# Mutating a minibinder against tRNA (guanine-N(1)-)-methyltransferase

A methionine sits at the end of one target helix, a greasy side chain on a surface rich in lysine and arginine. The target is a tRNA (guanine-N(1)-)-methyltransferase from Bacteria candidate phyla, and the binder is a 65-residue miniprotein. All structures and binding changes here were computed with a prediction model, and none was measured in the lab.

Target sequence: MITFDILTIFPEMFPGYFNSSILGRAQKNKKIKIRVHNLRDYTKDKHKITDDAAYGGIPGMVMKVEPIYEGVRVVKKMAPLKVKGKTARKRVILLSAKGKVLTQKKVRELSRYDQLIFIAGHYKGVDERVAKHIADEELSIGEYVITGGEVPAMLVVDAVSRMIPGVIGRESSKEGESFSTGVKYEHPVYTRPAVFSPSNKGMRSTQRAGGAGGKSRGGKSKGKKVEWKVPEVLLSGDHKKIEEWRRAERDCNSA

Starting binder: HKSPVASQFTDDELEVLRRVYRNLKTSNQGDLEGLTADMRQHVEAAYGVELTDEETQELMRYLEQ

In silico complex, binder last:
């Protein structure tokens, strides 16, 4: 089991995501544990201030070091403290645009810790002493700036959780997935129907039982019928040809 | 009207603990055993007060009101 702790000023953003679907079931089945902590609860002043103006006169507010320090200190002392008789392996991660971009390799590395502690900052700024003295690393979800570290935290928790045994269905469903060893992209996938014919008539495109007075104008619209078909090999039932097609599609997408 | 456990904390500390309790309750999704352990460990780490699980549940009942 792995424990995720998220330090945030917006704890209300998380329950709808974490308590639904696969992550919700994984928590109920005790495969993962997710805790969300309000940084405002780690201030020592009665006004619960978590930000202040920056030194040097730049515009905007900066998240203060003191609530983050206290929050990390407290959360590190919470379980897990020992796993199989050894000190729990813990990692403190600051979500930051200047961090190294998350890869599947990094996801696998993070999944080997017993506790991951995320600091969800605001991208206007977090006091640099957090990056220098509190976080073990800075992590990015890509080369762009977003409003805060909350969505990145959700993304990393989701990606790491998939590596934990029993969270997703079959271990074989991980074979050949995107960014596996030797695979950049999975093969394309198709499902029913075998043929889809898009229509410009929208949700009212159903065929009506004809009334005696119903008449259509004009002849057939030959150029307006479009068919989106599943590749015939996938409909063949020939598993050898299907696997050959899958390998070819993976090699093409990986080039 | 403070319980014996709650009397170990100031009114300001209890206000903070009530918010912490609500967040941990949401995180635990009805798992009382997990919630009790998280609250006990938080109280010990943040305030240096060691509680039993029974004392922690007494505190949680007080904070619920």
């Amino acid at each position: 089991m792995i424990t995720f702790d998220i330090l945030t000023i917006f704890p209300e953003m998380f329950p709808g995501y974490f308590n639904s679907s696969i992550l919700g079931r994984a928590q109920k089945n005790k495969k993962i544990k997710i805790r969300v902590h309000n940084l405002r609860d780690y201030t020592k002043d009665k006004h619960k201030i978590t930000d202040d103006a920056a030194y040097g006169g730049i515009p905007g507010m900066v998240m203060k070091v003191e609530p983050i320090y206290e929050g990390v200190r407290v959360v590190k002392k919470m379980a897990p403290l020992k796993v199989k008789g050894k000190t729990a392996r813990k990692r403190v991660i600051l979500l930051s645009a200047k961090g190294k971009v998350l890869t599947q390799k990094k996801v696998r590395e993070l999944s080997r810790y017993d506790q991951l502690i995320f600091i969800a900052g605001h991208y206007k700024g977090v006091d640099e002493r957090v990056a220098k003295h509190i976080a073990d690393e800075e992590l990015s979800i890509g080369e762009y700036v977003i409003t805060g570290g909350e969505v990145p935290a959700m993304l990393v928790v989701d990606a790491v959780s998939r590596m934990i045994p029993g969270v997703i269905g079959r271990e074989s469903s991980k074979e050949g997935e995107s960014f596996s060893t030797g695979v950049k992209y999975e093969h394309p996938v198709y499902t029913r129907p075998a043929v889809f014919s898009p229509s410009n008539k929208g949700m009212r495109s159903t065929q009506r039982a004809g009334g005696a007075g119903g008449k259509s104008r004009g002849g057939k619209s030959k150029g307006k019928k479009v068919e989106w078909k599943v590749p015939e090999v996938l409909l063949s039932g020939d598993h050898k040809k299907i696997e050959e097609w899958r390998r070819a599609e993976r090699d093409c997408n990986s080039a | 009207h403070k319980s014996p456990v709650a009397s170990q904390f100031t009114d300001d500390e209890l206000e903070v603990l009530r918010r912490v309790y609500r967040n941990l309750k949401t995180s635990n999704q009805g798992d009382l055993e997990g919630l009790t352990a998280d609250m006990r460990q938080h109280v010990e780490a943040a305030y240096g007060v060691e509680l039993t699980d029974e004392e922690t549940q007494e505190l949680m009942r007080y904070l619920e009101q």

The binder met the target with two helices and the loop between them. Its first helix ran past target Asp41, Val36 and Pro15, while its second lay against that methionine, Met78. Each design was made from, and compared with, the best one so far, called the parent.

## Asp38Asn

With Asp38Asn, predicted binding was much weaker. Binder Asp38, in the second helix, had formed salt bridges with target Lys33 and Arg35 and rested against Met78. Asparagine has nearly the same shape but no charge, so the lost electrostatic attraction was a likely cause, although the mutant could not be placed reliably on the target.

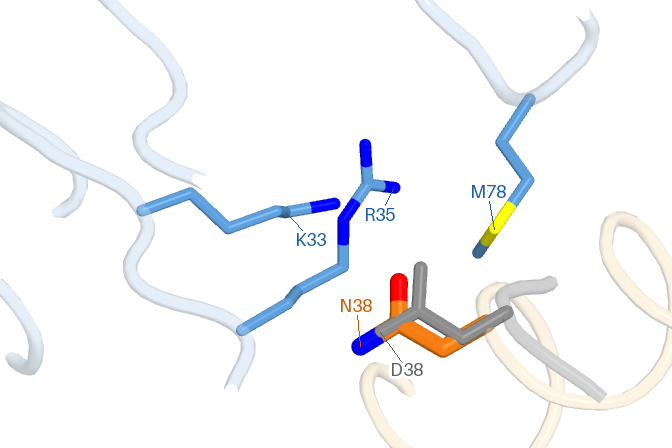
Asp38Asn beside target Lys33, Arg35 and Met78, with the old side chain in gray, the new one in orange and target residues in blue. Here and below, any dashes link polar atoms that lie close in one sampled model; the text counts only contacts that most of the models share.

## Ser27Phe/Asp31Asn/Asp38Thr

This triple mutant came out far behind in the prediction. In the first helix, Phe27 traded serine's hydrogen bond to the target Val36 backbone for packing against Phe14, Pro15, Phe18 and Val36. However, Asn31 in the loop gave up the salt bridge to target Lys30, and Thr38 managed only a hydrogen bond to Lys33. Binder Asn28, Gln29 and Ala45 also lost contacts. Removing two acids may have outweighed any benefit from the ring.

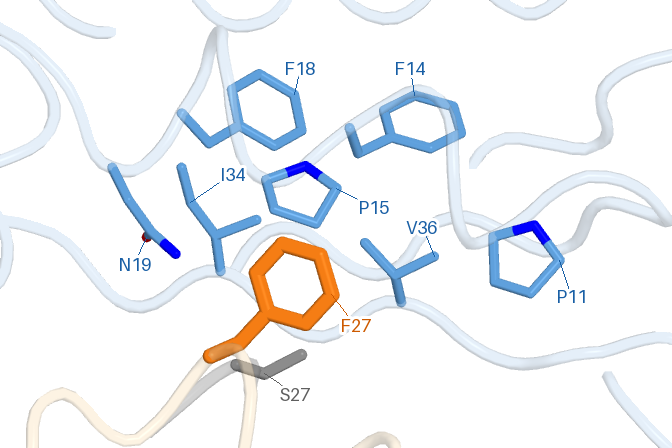
Ser27Phe with target Phe14, Pro15, Phe18 and Val36.

## Leu24Lys

Computed binding dropped sharply with Leu24Lys. This first-helix leucine had only grazed target Arg35 and His37, and the mutant gave no trustworthy complex. A positive charge near Arg35 could have been repelled, or the leucine may have supported the binder's own fold.

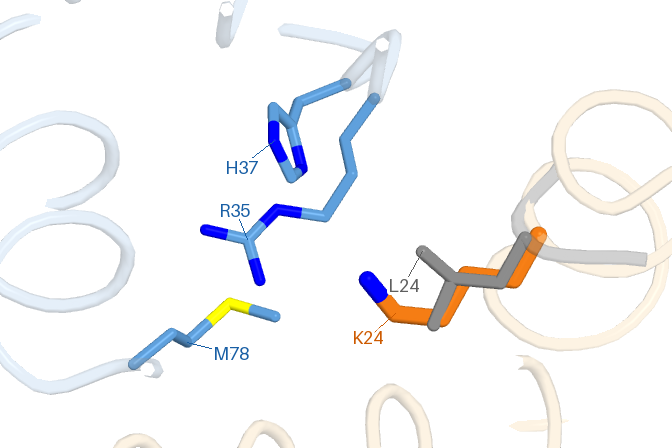
Leu24Lys near target Arg35, His37 and Met78.

## Asp38Glu/Gln41Trp/Ala45Met

The modelled interface deteriorated badly with these three second-helix mutations, leaving no dependable binding mode. In the parent, Asp38 held the salt bridges, Gln41 lay against target Met78 and Ala79, and Ala45 sat against Val74 and Lys77. Every replacement was larger, so crowding was plausible, but no single mutation could be blamed.

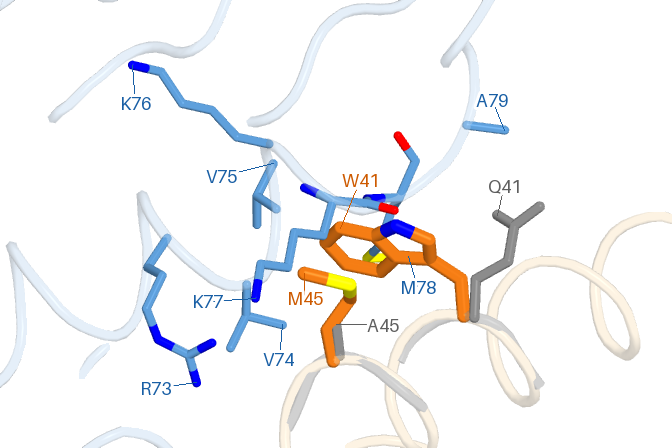
Gln41Trp and Ala45Met, laid onto the parent's pose, along target Arg73 to Ala79.

## Arg19Gln/Leu24Arg/Gln29Glu

This design was expected to be a far weaker binder, and its position on the target was uncertain. Binder Arg19, in the first helix, had paired with target Asp41, and Gln29 in the loop had hydrogen-bonded to target Asn19. The mutations removed the charge behind that salt bridge, made the loop more acidic and again put a positive residue at position 24.

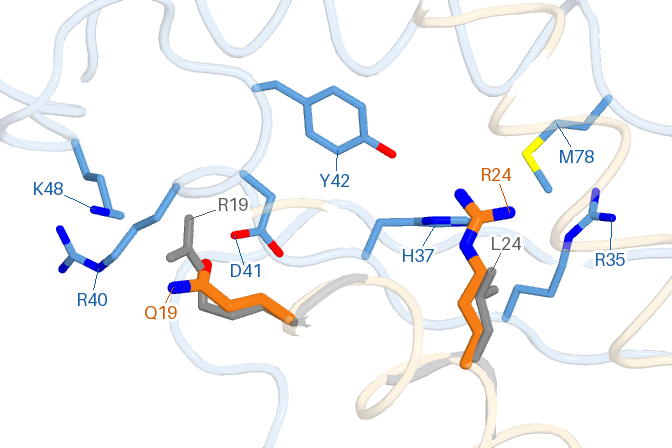
Arg19Gln and Leu24Arg, overlaid on the parent's pose, near target Arg35, His37, Asp41 and Lys48.

## Glu15Leu/Gln29Asn/Asp38Glu

Predicted binding fell steeply for this combination, with no credible docked structure. Glu15, in the binder's first helix, had only brushed target Lys48. The other mutations kept their functional groups but changed their reach, which may have misaligned the amide facing target Asn19 or the acid facing Lys33 and Arg35.

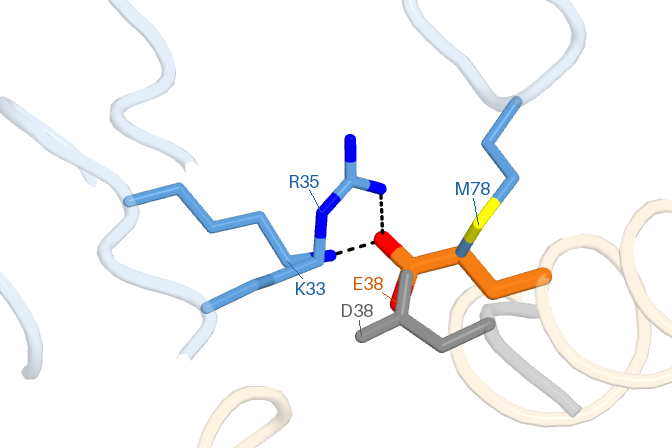
Asp38Glu with target Lys33, Arg35 and Met78.

## His42Leu/Ala45Glu/Ala46Val

These second-helix mutations put the design well behind the parent in the prediction. Binder His42 had nestled against target Tyr42 and Met78, and both alanines had touched Val74. No reliable complex emerged. Small side chains let helices approach closely, so glutamate and branched valine may have lacked room, though the loss of the histidine ring could also have mattered.

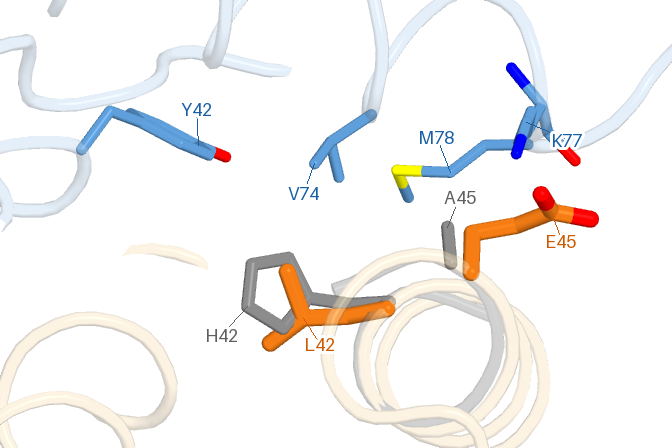
Ala45Glu and His42Leu, placed on the parent's pose, by target Tyr42, Val74, Lys77 and Met78.

## Arg19Tyr

Arg19Tyr made predicted binding much weaker, and the model could not settle on a placement. Tyrosine cannot reproduce the arginine's salt bridge to target Asp41. That pairing was apparently worth keeping, even though it brought the arginine close to the like charge of target Lys48.

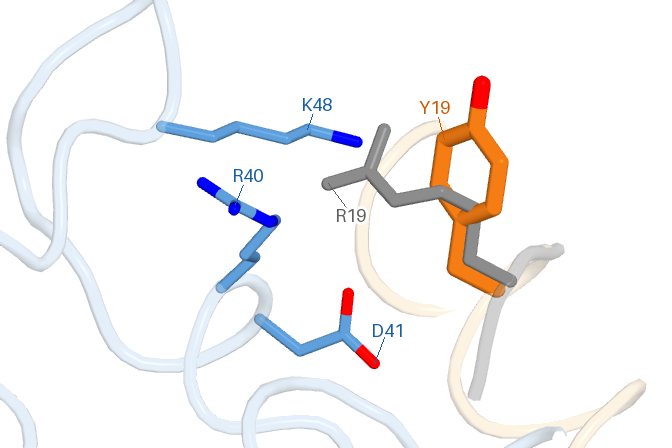
Arg19Tyr near target Arg40, Asp41 and Lys48.

## Ala45Gly

Computed binding went down with Ala45Gly. The backbone hydrogen bond to target Arg73 survived, but packing against Val74 and Lys77 disappeared with the methyl group, and binder His42 lost touch with Met78. The methyl probably filled a small space usefully, and glycine also tends to destabilize helices.

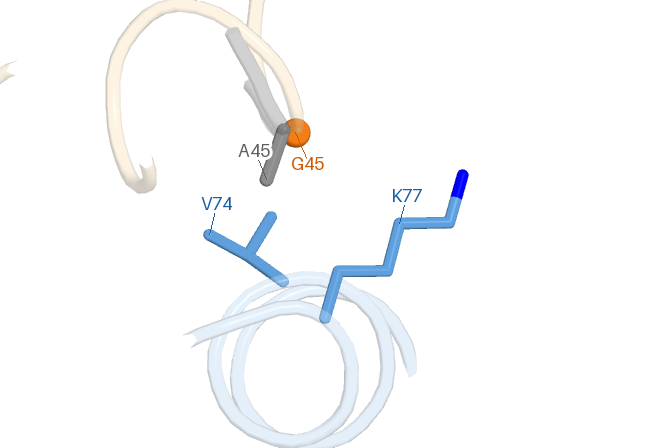
Ala45Gly facing target Val74 and Lys77.

## Asp38Ser

The Asp38Ser mutant was expected to bind far more weakly. Short, neutral serine hardly reached target Lys33, Arg35 or Met78. Binder Gln41 picked up a hydrogen bond to Arg35 but left Ala79, and Asn28 lost its bond to Lys33. The aspartate seemed to organize neighboring contacts as well as make its own.

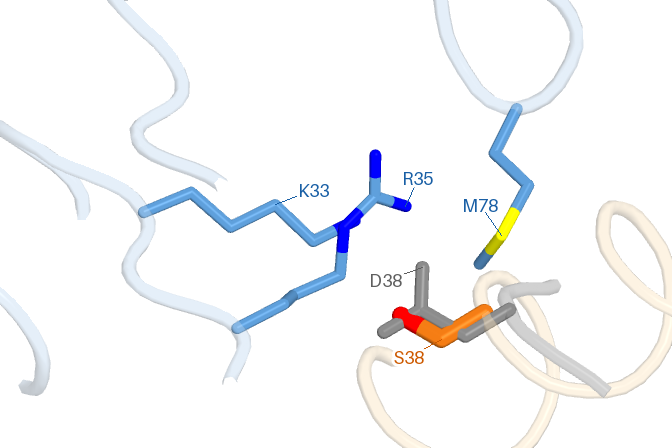
Asp38Ser opposite target Lys33, Arg35 and Met78.

## Asp38Glu

On its own, Asp38Glu also lowered computed binding greatly. Glutamate kept the salt bridges to target Lys33 and Arg35, yet binder Thr26 left Pro15, and Ser27 and Gln29 lost their hydrogen bonds to Val36 and Asn19. Some new packing by binder Ser27 and His42 did not compensate. The extra methylene may have shifted the binder, suggesting that position 38 needed aspartate's length as well as its charge.

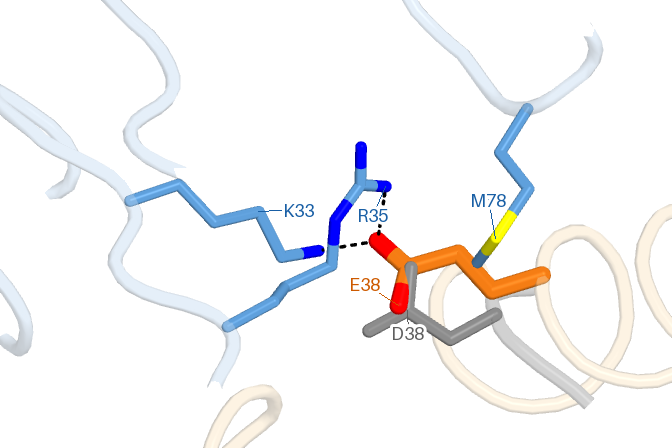
Asp38Glu alongside target Lys33, Arg35 and Met78.

## Ser27Trp

With Ser27Trp, predicted binding was stronger. The serine's hydrogen bond to the target Val36 backbone gave way to an indole lying against Phe14, Pro15, Phe18, Asn19, Ile34, Arg35 and Val36. Covering this largely nonpolar patch between a target helix and strand probably repaid both the lost bond and the packing that binder Gln29 gave up at Asn19. This design became the parent.

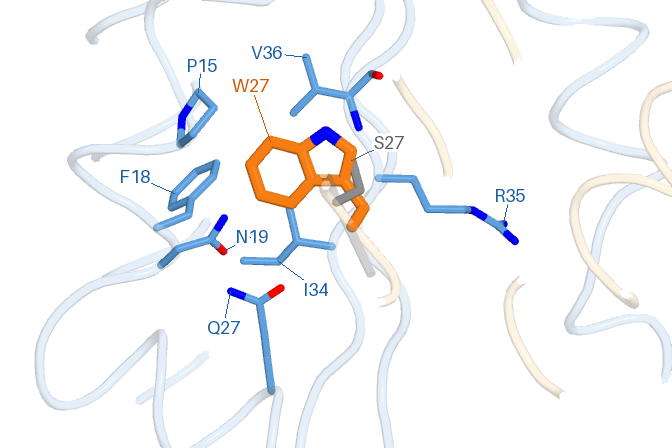
Ser27Trp among target Pro15, Phe18, Asn19, Ile34, Arg35 and Val36.

## Thr26Ile/Gln29Phe/Gln41Asn

The modelled interface improved with this trio. Ile26, in the first helix, kept threonine's contact with target Pro15 using a wholly nonpolar side chain. Phe29 exchanged a hydrogen bond to target Asn19 for packing against Asn19, Gln27 and Lys28. The shorter Asn41 stayed on Met78 but no longer reached Ala79.

Binder Leu24 also settled against Met78 and Ala46 against Val74, while Asp38 moved off Met78. Added nonpolar burial around Trp27 was a reasonable explanation, but none of these mutations was tested alone. All three were carried forward in the new parent.

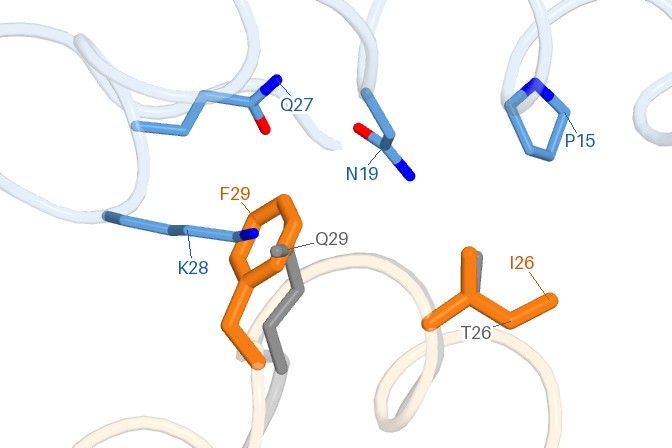
Gln29Phe and Thr26Ile with target Pro15, Asn19, Gln27 and Lys28.

## Glu15Leu/Asn23Gln/Leu24Phe

This first-helix set came out far behind in the prediction. Leu15 made no consistent target contact. Binder Asn23 had hydrogen-bonded to the target Val36 backbone, whereas the longer Gln23 only skimmed Pro11 and Val36. Phe24 kept the Met78 contact and added His37. The lost hydrogen bond was one suspect, and the ring's bulk another.

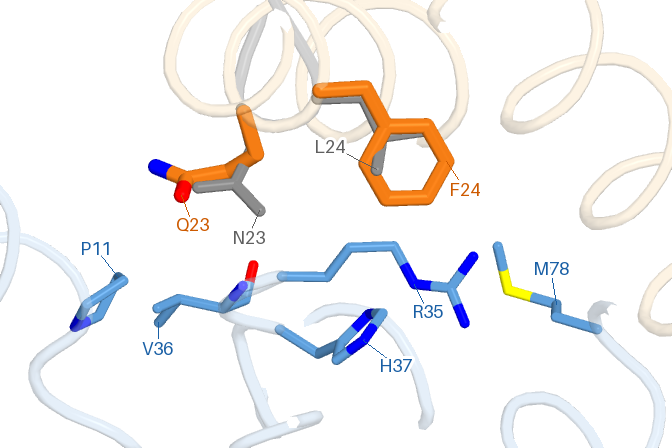
Leu24Phe and Asn23Gln near target Pro11, Val36, His37 and Met78.

## Val16Leu/Arg19Asn/Asp38Gln

Predicted binding was weaker for this design. Leu16, in the first helix, kept valine's contact with target Asp41 and extended to Lys48. Asn19 scarcely reached either residue, and Gln38 merely leaned on Arg35, so the salt bridges from both positions were gone. Binder Ala46 also left Val74. The lost charge pairs probably cost more than the leucine added.

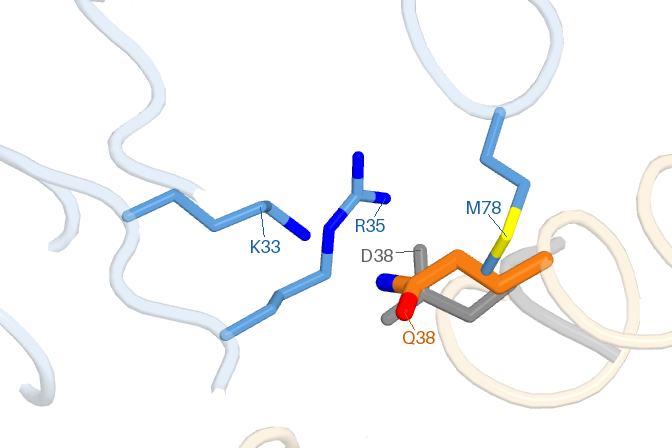
Asp38Gln next to target Lys33, Arg35 and Met78.

## Trp27Tyr/Asp31Ala/Asp38Phe

Computed binding plunged with these mutations, and no convincing complex remained. The design shrank the ring on the target's nonpolar patch and removed the acids paired with Lys30, Lys33 and Arg35. With so much changed, it said little about tyrosine itself.

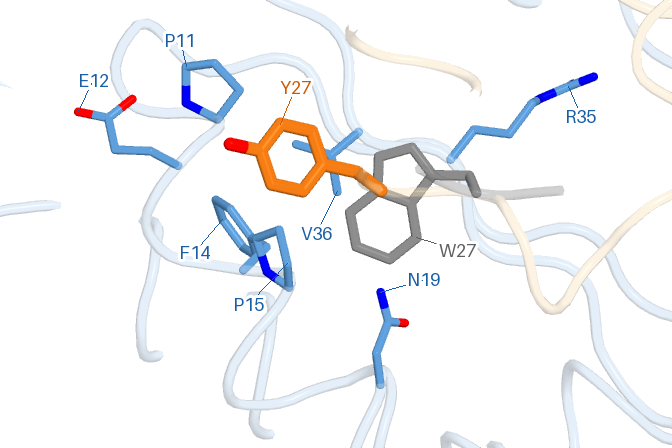
Trp27Tyr, superposed on the parent's pose, near target Phe14, Pro15, Asn19 and Val36.

## His42Phe

His42Phe left predicted binding essentially unchanged. Phenylalanine preserved the packing against target Tyr42 and Met78 and also reached Val74. Either flat ring seemed to serve, so histidine's polar atoms were probably not essential. The parent kept His42.

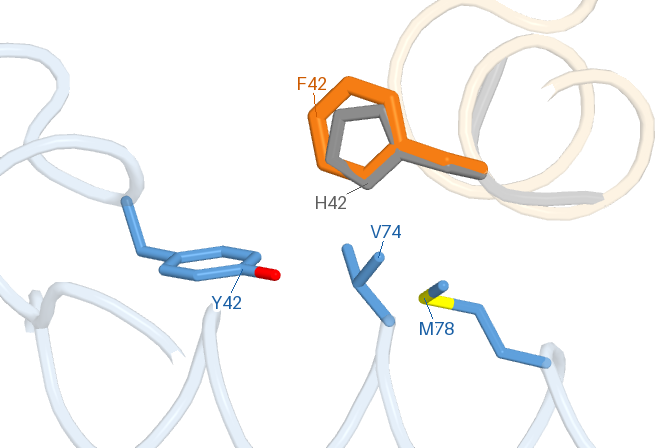
His42Phe against target Tyr42, Val74 and Met78.

## Val16Tyr/Trp27Phe/Ala45Asp

This variant was expected to be a much weaker binder and could not be docked with confidence. It put a bulky ring beside target Asp41, a smaller one in place of the indole, and a charge where alanine had met target Val74. Any of these could have contributed.

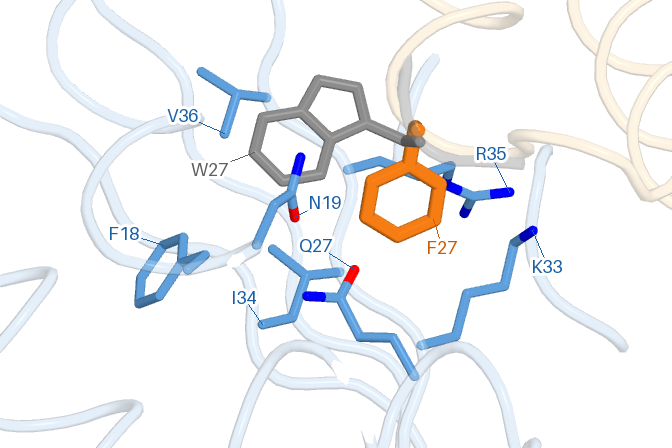
Trp27Phe, set on the parent's pose, by target Phe18, Asn19, Ile34 and Val36.

## The resulting binder

The best design was Thr26Ile/Ser27Trp/Gln29Phe/Gln41Asn. Its interface was modelled with confidence, and its predicted binding was much stronger than that of the starting binder.

Final binder: HKSPVASQFTDDELEVLRRVYRNLKIWNFGDLEGLTADMRNHVEAAYGVELTDEETQELMRYLEQ

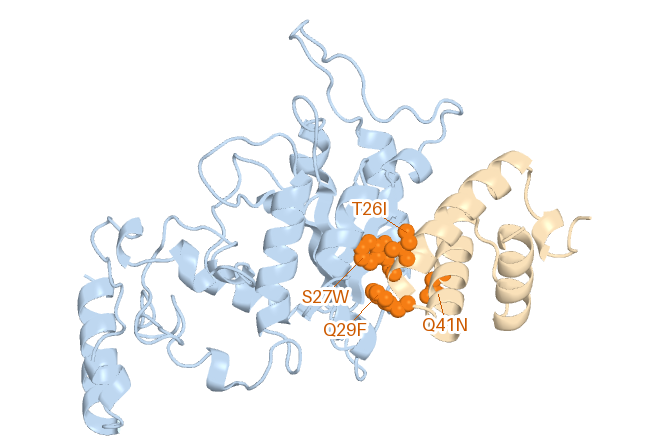
The whole final complex, with the target in pale blue, the binder in pale orange and side chains that differ from the start as orange spheres.

## What this target wants from a binder

The predictions favored tryptophan at binder position 27, covering the patch around target Pro15, Phe18 and Val36. Smaller aromatics there appeared only alongside other mutations, so their merit remained open. Nonpolar Ile26 and Phe29 were favored as a group with Asn41.

Charge pairs carried much of the remaining modelled interface. Position 38 called for aspartate facing target Lys33 and Arg35, and every design that replaced it fell behind, even with glutamate. Arginine was preferred at position 19, opposite target Asp41. With less direct evidence, the predictions also supported keeping Asp31 for target Lys30 and Asn23 for the Val36 backbone.

Around target Val74 and Met78, the models favored leucine at binder position 24, a histidine or phenylalanine ring at 42 and alanine at 45. They argued against a positive charge at 24, glycine at 45 and, more tentatively, larger side chains at 45 and 46.